The target is a protein from the bacterium Paenibacillus, annotated as a metallophosphoesterase; the sequence here may be just one domain of it.

Target sequence: MNMNTTEVLSPDSVLVQREGNIASDMDGEKVMLNVKNGKYYNLGEVGGEIWEALASPVSIRQIAGKMQEIFEVPAEVAQQDVIDFVQNLLNEDLVSIVSGP

Starting binder, a 68-residue minibinder: MEEVLKKASKQMVKVISEQLKNGAPKPGMTIVSFKIDEEGDEEYLKELLKELYKLYKKIKKELEELLQ

Backbone model:
Amino acid sequence: MNMNTTEVLSPDSVLVQREGNIASDMDGEKVMLNVKNGKYYNLGEVGGEIWEALASPVSIRQIAGKMQEIFEVPAEVAQQDVIDFVQNLLNEDLVSIVSGP
Amino acid sequence: MEEVLKKASKQMVKVISEQLKNGAPKPGMTIVSFKIDEEGDEEYLKELLKELYKLYKKIKKELEELLQ
């Protein structure tokens, strides 16, 4: 368990997928393989939607808005769930924080 | 491929068993680590991913039935 990350996410944090993963949708779930680190990931249905939103640079706030629409959950629930999931992606080096100009 | 799937299977049993006993977080992801000793093109890796998914589903179903 990687508990020592120093990155702090906020609703205004902007992130994007890193390269190097083979991904596919299987039965509505997103699955991925990263050959370099030898890991198989099943992101699930909700995590798959979060991952797809990260195909281009996007803020936590924007992702949470999409999740609220797709899954019809309260805004506070969507935002916290997105933060928690994206933190897991960041801990796995699957996404990167975008430095703005 | 068969050797990679055998290694993945052992790790999947461990990881999925722990998740079923302890509950999965929401939202959560399943992470299974195993060594890939082969290099392959994208077509091979996509086929490997497909087989890994099939294996994951089979093991999860079997473990759910066993732990019920």

The site spans the target's strands and loops from I22 to L43, plus a helical face bearing F85, N88, L89 and E92. The binder lays a strand alongside target G38 to N42 and rests its second helix on the neighbouring surface. All structures and outcomes here are computed, not measured. Each mutant is built on the working design, the best so far, and compared with it.

## Mutant 1: L45→S

Binder L45, in the second helix, rests against target I22 and V35. For binding to the target, L45→S is predicted to be beneficial, and the mutant becomes the working design. Serine keeps I22 but no longer reaches V35. A large hydrophobic group seems unnecessary here, although the contacts do not explain the gain.

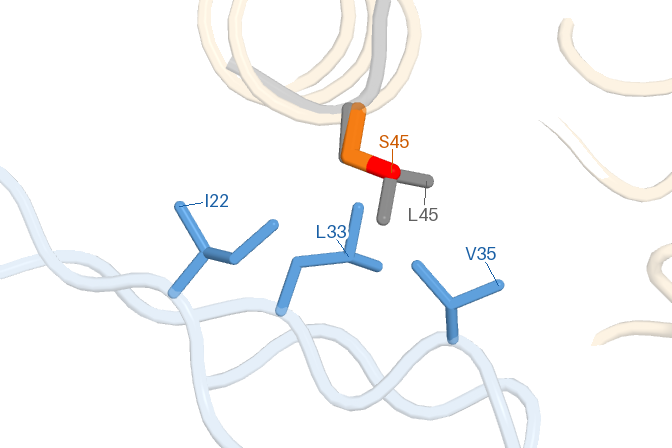
L45→S near target I22, L33 and V35, with the old side chain gray, the new one orange and target residues blue. Dashes in these pictures mark polar contacts in a single prediction; some don't hold up in repeat predictions, and the text doesn't count them.

## Mutant 2: P27→S

Binder P27, in the loop before the strand, only grazes target F85 and N88. In the P27→S mutant, predicted recognition of the target is intact but no better, so the edit is set aside. S27 lies against N88 and makes a backbone hydrogen bond to it, while binder L52 loses target L33. The changes may cancel.

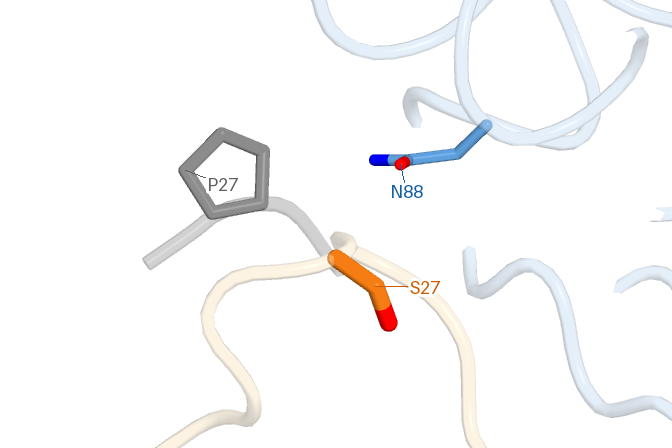
P27→S beside target N88, with the old binder laid onto the new pose.

## Mutant 3: I31→L

Binder I31, on the strand, sits against target Y41 and E92. With I31→L in place, the binder is predicted to fall far short of the working design. Leucine keeps Y41 but trades E92 for L43, N88 and L89, and the pose shifts, pulling binder M29 off target L43 and N88. Isoleucine branches at its beta carbon, which suits strands; leucine branches farther out and probably fits this spot poorly.

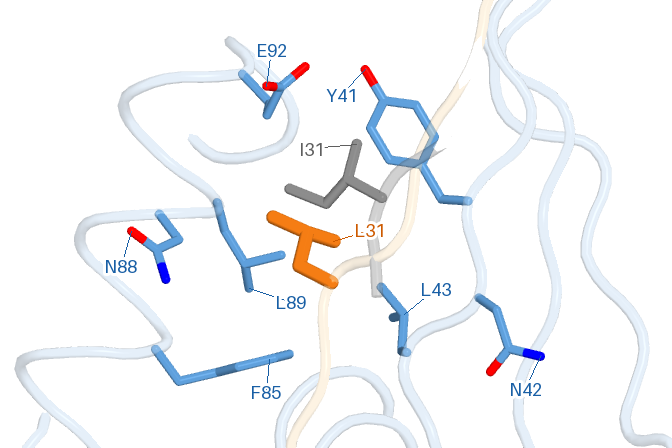
I31→L among target Y41, L43, N88, L89 and E92, with the old binder laid onto the new pose.

## Mutant 4: I31→L/Y53→R

The same leucine edit is paired with one at binder Y53, a second-helix residue that covers target M26, D27 and V31 and hydrogen-bonds to D27 and the M26 backbone. This mutant is expected to bind much less avidly than the working design. R53 keeps M26 and V31 but forms neither bond, and L31 again misses target E92. Since I31→L alone is predicted to be very costly, arginine's share is unclear.

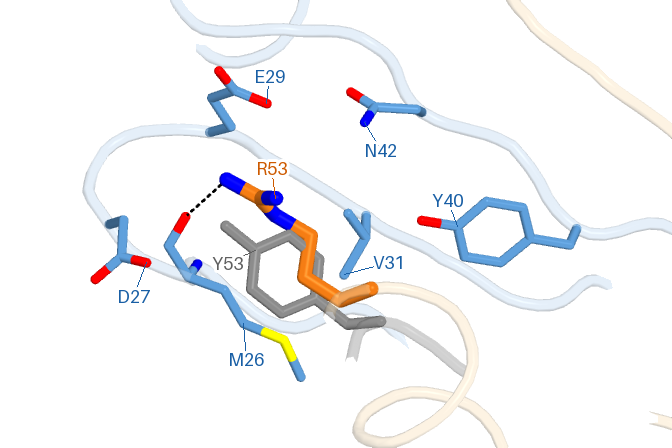
Y53→R near target M26, D27 and V31.

## Mutant 5: F34→M/Y53→W

Binder F34, just past the strand, touches target Y40 and pairs its backbone with G38; Y53 covers target M26, D27 and V31. With both edits present, the binder's modelled hold loosens greatly. Tryptophan retains those neighbours without the hydrogen bonds, while M34 pairs with Y40 instead of G38 and the pose shifts. The strand has probably slipped out of register, though either edit could be responsible.

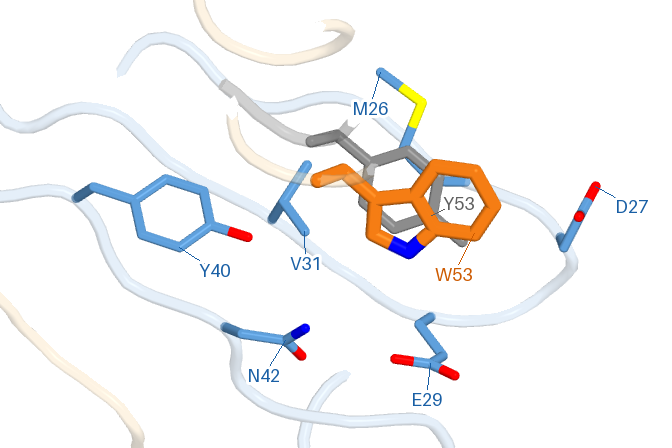
Y53→W near target M26, D27 and V31.

## Mutant 6: M12→S

Binder M12 reaches from the first helix to target Y40. For binding, M12→S is predicted to be highly detrimental. Serine makes no lasting target contact, and binder I36, L48 and L52 lose contacts with target V35 or L33. Such scattered losses suggest that methionine helps support the binder's own fold.

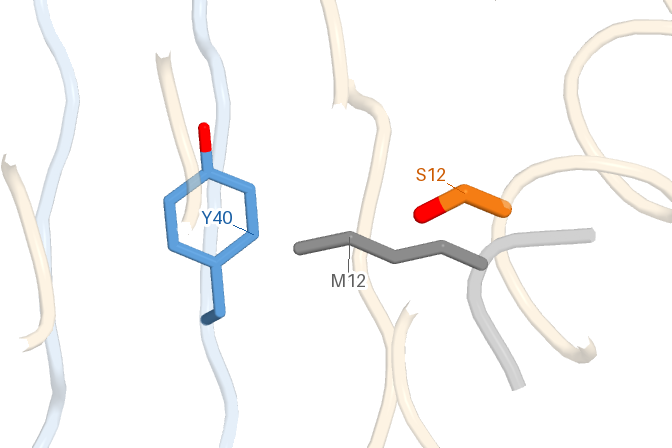
M12→S beside target Y40.

## Mutant 7: I31→V/I36→M

Binder I31 contacts target Y41 and E92, and I36, in the loop after the strand, contacts target V35 and G38. In this mutant, computed recognition is about the same, and the working design stands. Both new residues keep their predecessors' partners. Valine is beta-branched like isoleucine, which may be why it is accommodated where leucine is not.

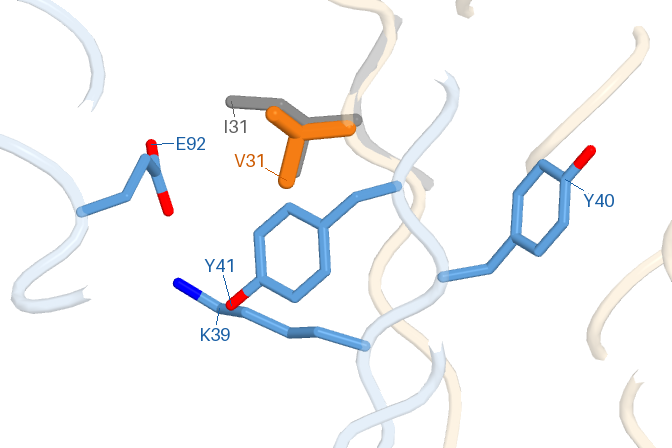
I31→V near target K39, Y41 and E92.

## Mutant 8: P27→S/F34→I

Binder P27 lightly brushes target F85 and N88, while F34 leans on target Y40 and bonds to the G38 backbone. With both edits in place, the binder is predicted to outperform the working design, and replaces it. S27 again bonds to N88. I34 keeps the G38 bond but leaves Y40, and binder I31 gains target K39. Because P27→S alone is predicted to be neutral, the gain likely comes from F34→I or the combination, perhaps through better seating of the strand. Binder M12 also leaves Y40, so that contact itself appears dispensable.

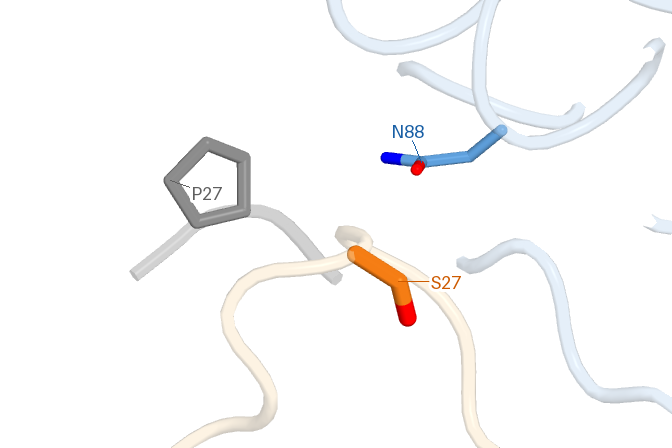
P27→S beside target N88, with the old binder laid onto the new pose.

## Mutant 9: K46→Q/Y53→L

In the second helix, binder K46 skims target I22, and Y53 spans target M26, D27 and V31. This mutant is predicted to bind far less avidly than the working design. Q46 settles against I22, but L53 loses D27 and both hydrogen bonds. Leucine may cover this patch less well than a flat ring, though the edits are not tested separately.

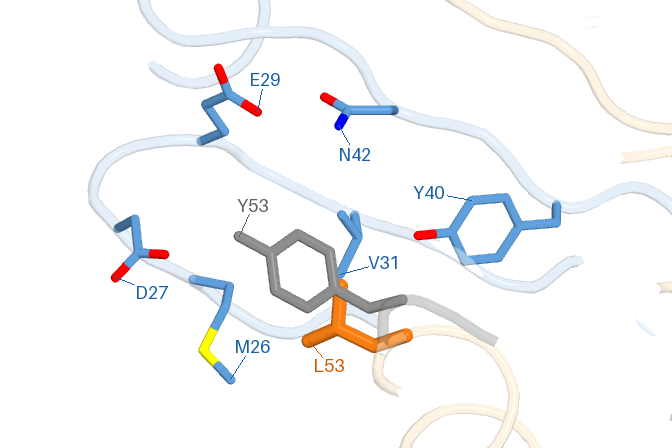
Y53→L near target M26, D27 and V31.

## Mutant 10: M29→T/S33→E

Binder M29 nestles among target Y41, L43, F85, N88 and L89, whereas S33, on the strand, only grazes target G38 and K39. Given these edits, the predicted hold loosens sharply. Threonine retains only F85, E33 scarcely meets K39, and binder S27 loses target N88. Emptying a largely hydrophobic pocket is the likeliest cause, although glutamate may contribute.

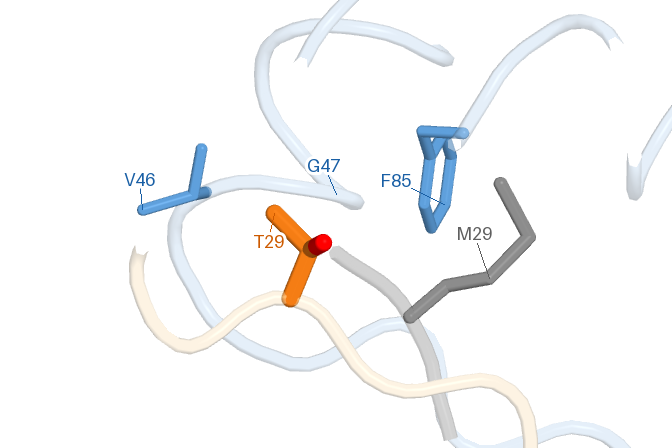
M29→T near target V46, G47 and F85, with the old binder laid onto the new pose.

## Mutant 11: G28→E/I31→Q

Binder G28, in the loop, passes close to target L43 and F85; I31 lies against target K39, Y41 and E92. For binding, the pair is predicted to be strongly detrimental. Q31 hydrogen-bonds to K39 and E92, but E28 finds no stable partner and binder S27 loses target N88. The new bonds may not repay the loss of a branched hydrophobic side chain, and the loop may need glycine's flexibility.

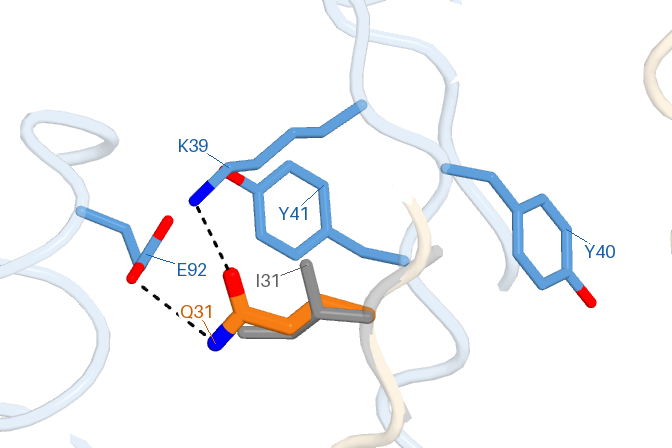
I31→Q near target K39, Y41 and E92.

## Mutant 12: K50→R/Y53→F

Binder K50 rests on target M26, which Y53 also covers, along with D27 and V31. In this mutant, predicted recognition is essentially unchanged, and neither edit is kept. Arginine stays on M26, and phenylalanine preserves the ring's contacts without the hydrogen bonds. The ring therefore seems to matter more than the hydroxyl, unless arginine is compensating.

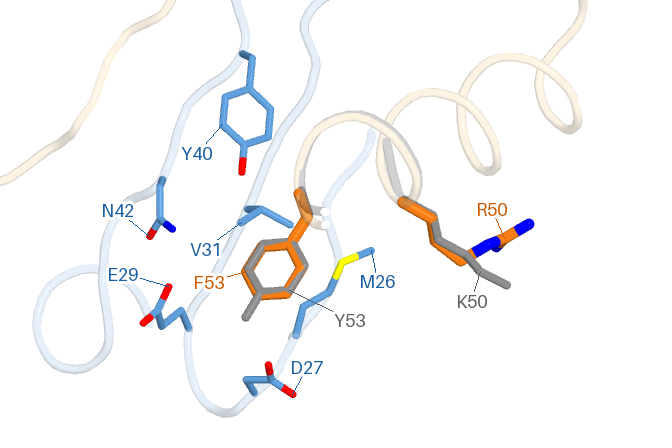
K50→R and Y53→F near target M26, D27 and V31.

## Mutant 13: V15→A/I31→Q

Binder V15, in the first helix, has no regular target contact, while I31 touches target K39, Y41 and E92. With these edits, the binder is predicted to underperform the working design by a wide margin. A15 remains off the interface, Q31 bonds to E92 but leaves K39, and binder S27 again loses target N88. Glutamine is the common suspect here and in mutant 11, though alanine could also weaken the binder's core.

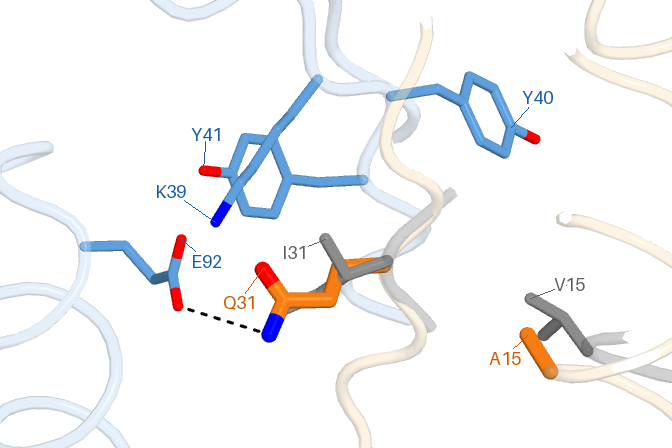
V15→A and I31→Q, with target K39, Y41 and E92.

## Mutant 14: K26→L

Binder K26, in the loop, has only a glancing contact with target N88. The K26→L mutant is predicted to bind less avidly than the working design. Leucine makes no consistent contact, and neighbouring S27 loses its bond to N88. A hydrophobic group with nowhere to bury itself may unsettle the loop.

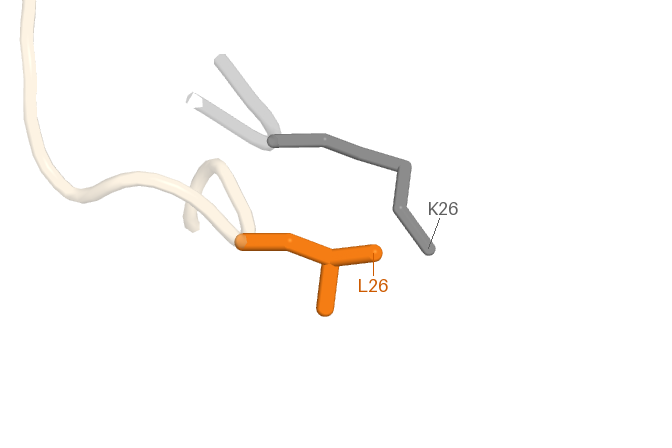
K26→L, with no target residue close enough to be drawn.

## Mutant 15: L48→F

Binder L48, in the second helix, meets target L33. With L48→F present, the modelled hold loosens considerably. Phenylalanine still touches L33, binder L52 regains that residue, and binder Y44 picks up target V35 and G38. These contacts do not explain the drop; the ring may strain the local packing.

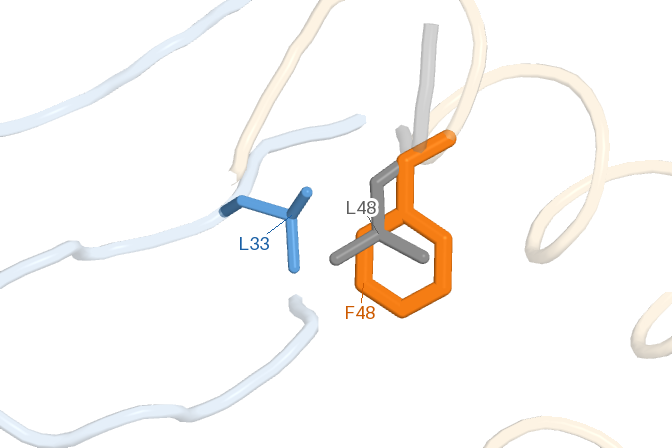
L48→F beside target L33.

## Mutant 16: I31→V/Y53→E

Binder I31 contacts target K39, Y41 and E92, and Y53 lies across target M26, D27 and V31. For binding, this pair is predicted to be detrimental. Valine loses E92. Glutamate bonds to target S24 but gives up D27 and the M26 backbone bond, while binder K50 leaves M26. Since valine is tolerated in mutant 7, the likelier cause is replacing a ring with a negative charge near acidic D27.

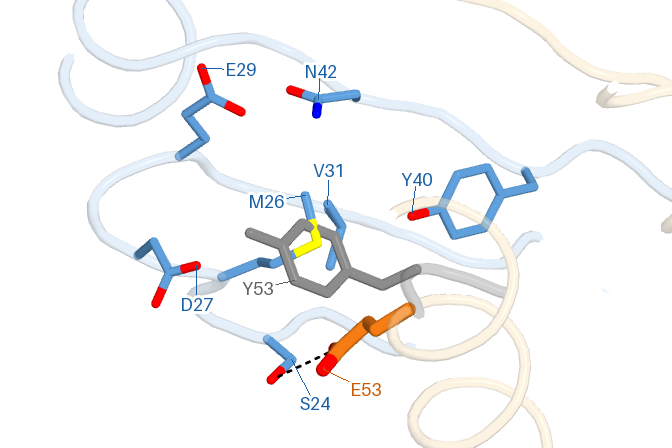
Y53→E near target S24, M26, D27 and V31.

## What this target wants

The best design is mutant 8, carrying P27→S/F34→I/L45→S. It is predicted to bind far better than the start, with a confidently modelled interface.

Final sequence: MEEVLKKASKQMVKVISEQLKNGAPKSGMTIVSIKIDEEGDEEYSKELLKELYKLYKKIKKELEELLQ

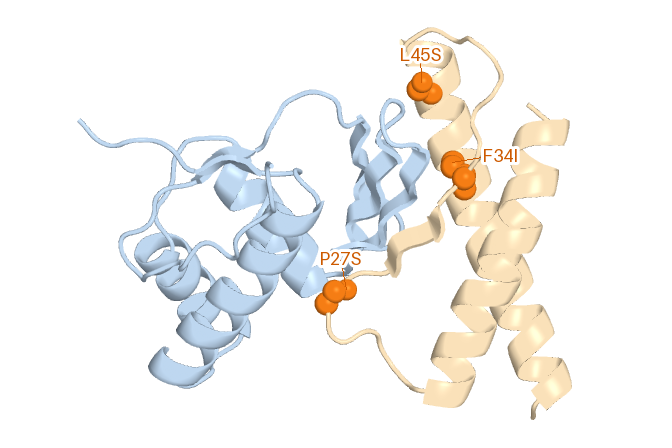
The final complex, with the target pale blue, the binder pale orange and side chains that differ from the start as orange spheres.

The predictions favor a binder strand held in register, with T30, V32 and I34 pairing their backbones with target N42, Y40 and G38. They favor a long hydrophobic side chain at binder 29, filling the pocket around target Y41, L43, F85 and L89, and a beta-branched one at 31, preferably isoleucine.

On the binder's second helix, they favor leucine at 48 against target L33, a small serine at 45, and tyrosine or perhaps phenylalanine at 53 over target M26, D27 and V31. Binder L49, wedged among target I22, V31, L33 and Y40, and K57, salt-bridged to target D27, also carry the modelled interface but are never edited.

In the binder, the predictions argue against leucine at 26 or 31, serine at 12 and phenylalanine at 48. On the weaker evidence of paired edits, they also disfavor glutamine at 31, threonine at 29 and non-aromatic residues at 53. Throughout, preserving shape and strand pairing appears to matter more than adding contacts.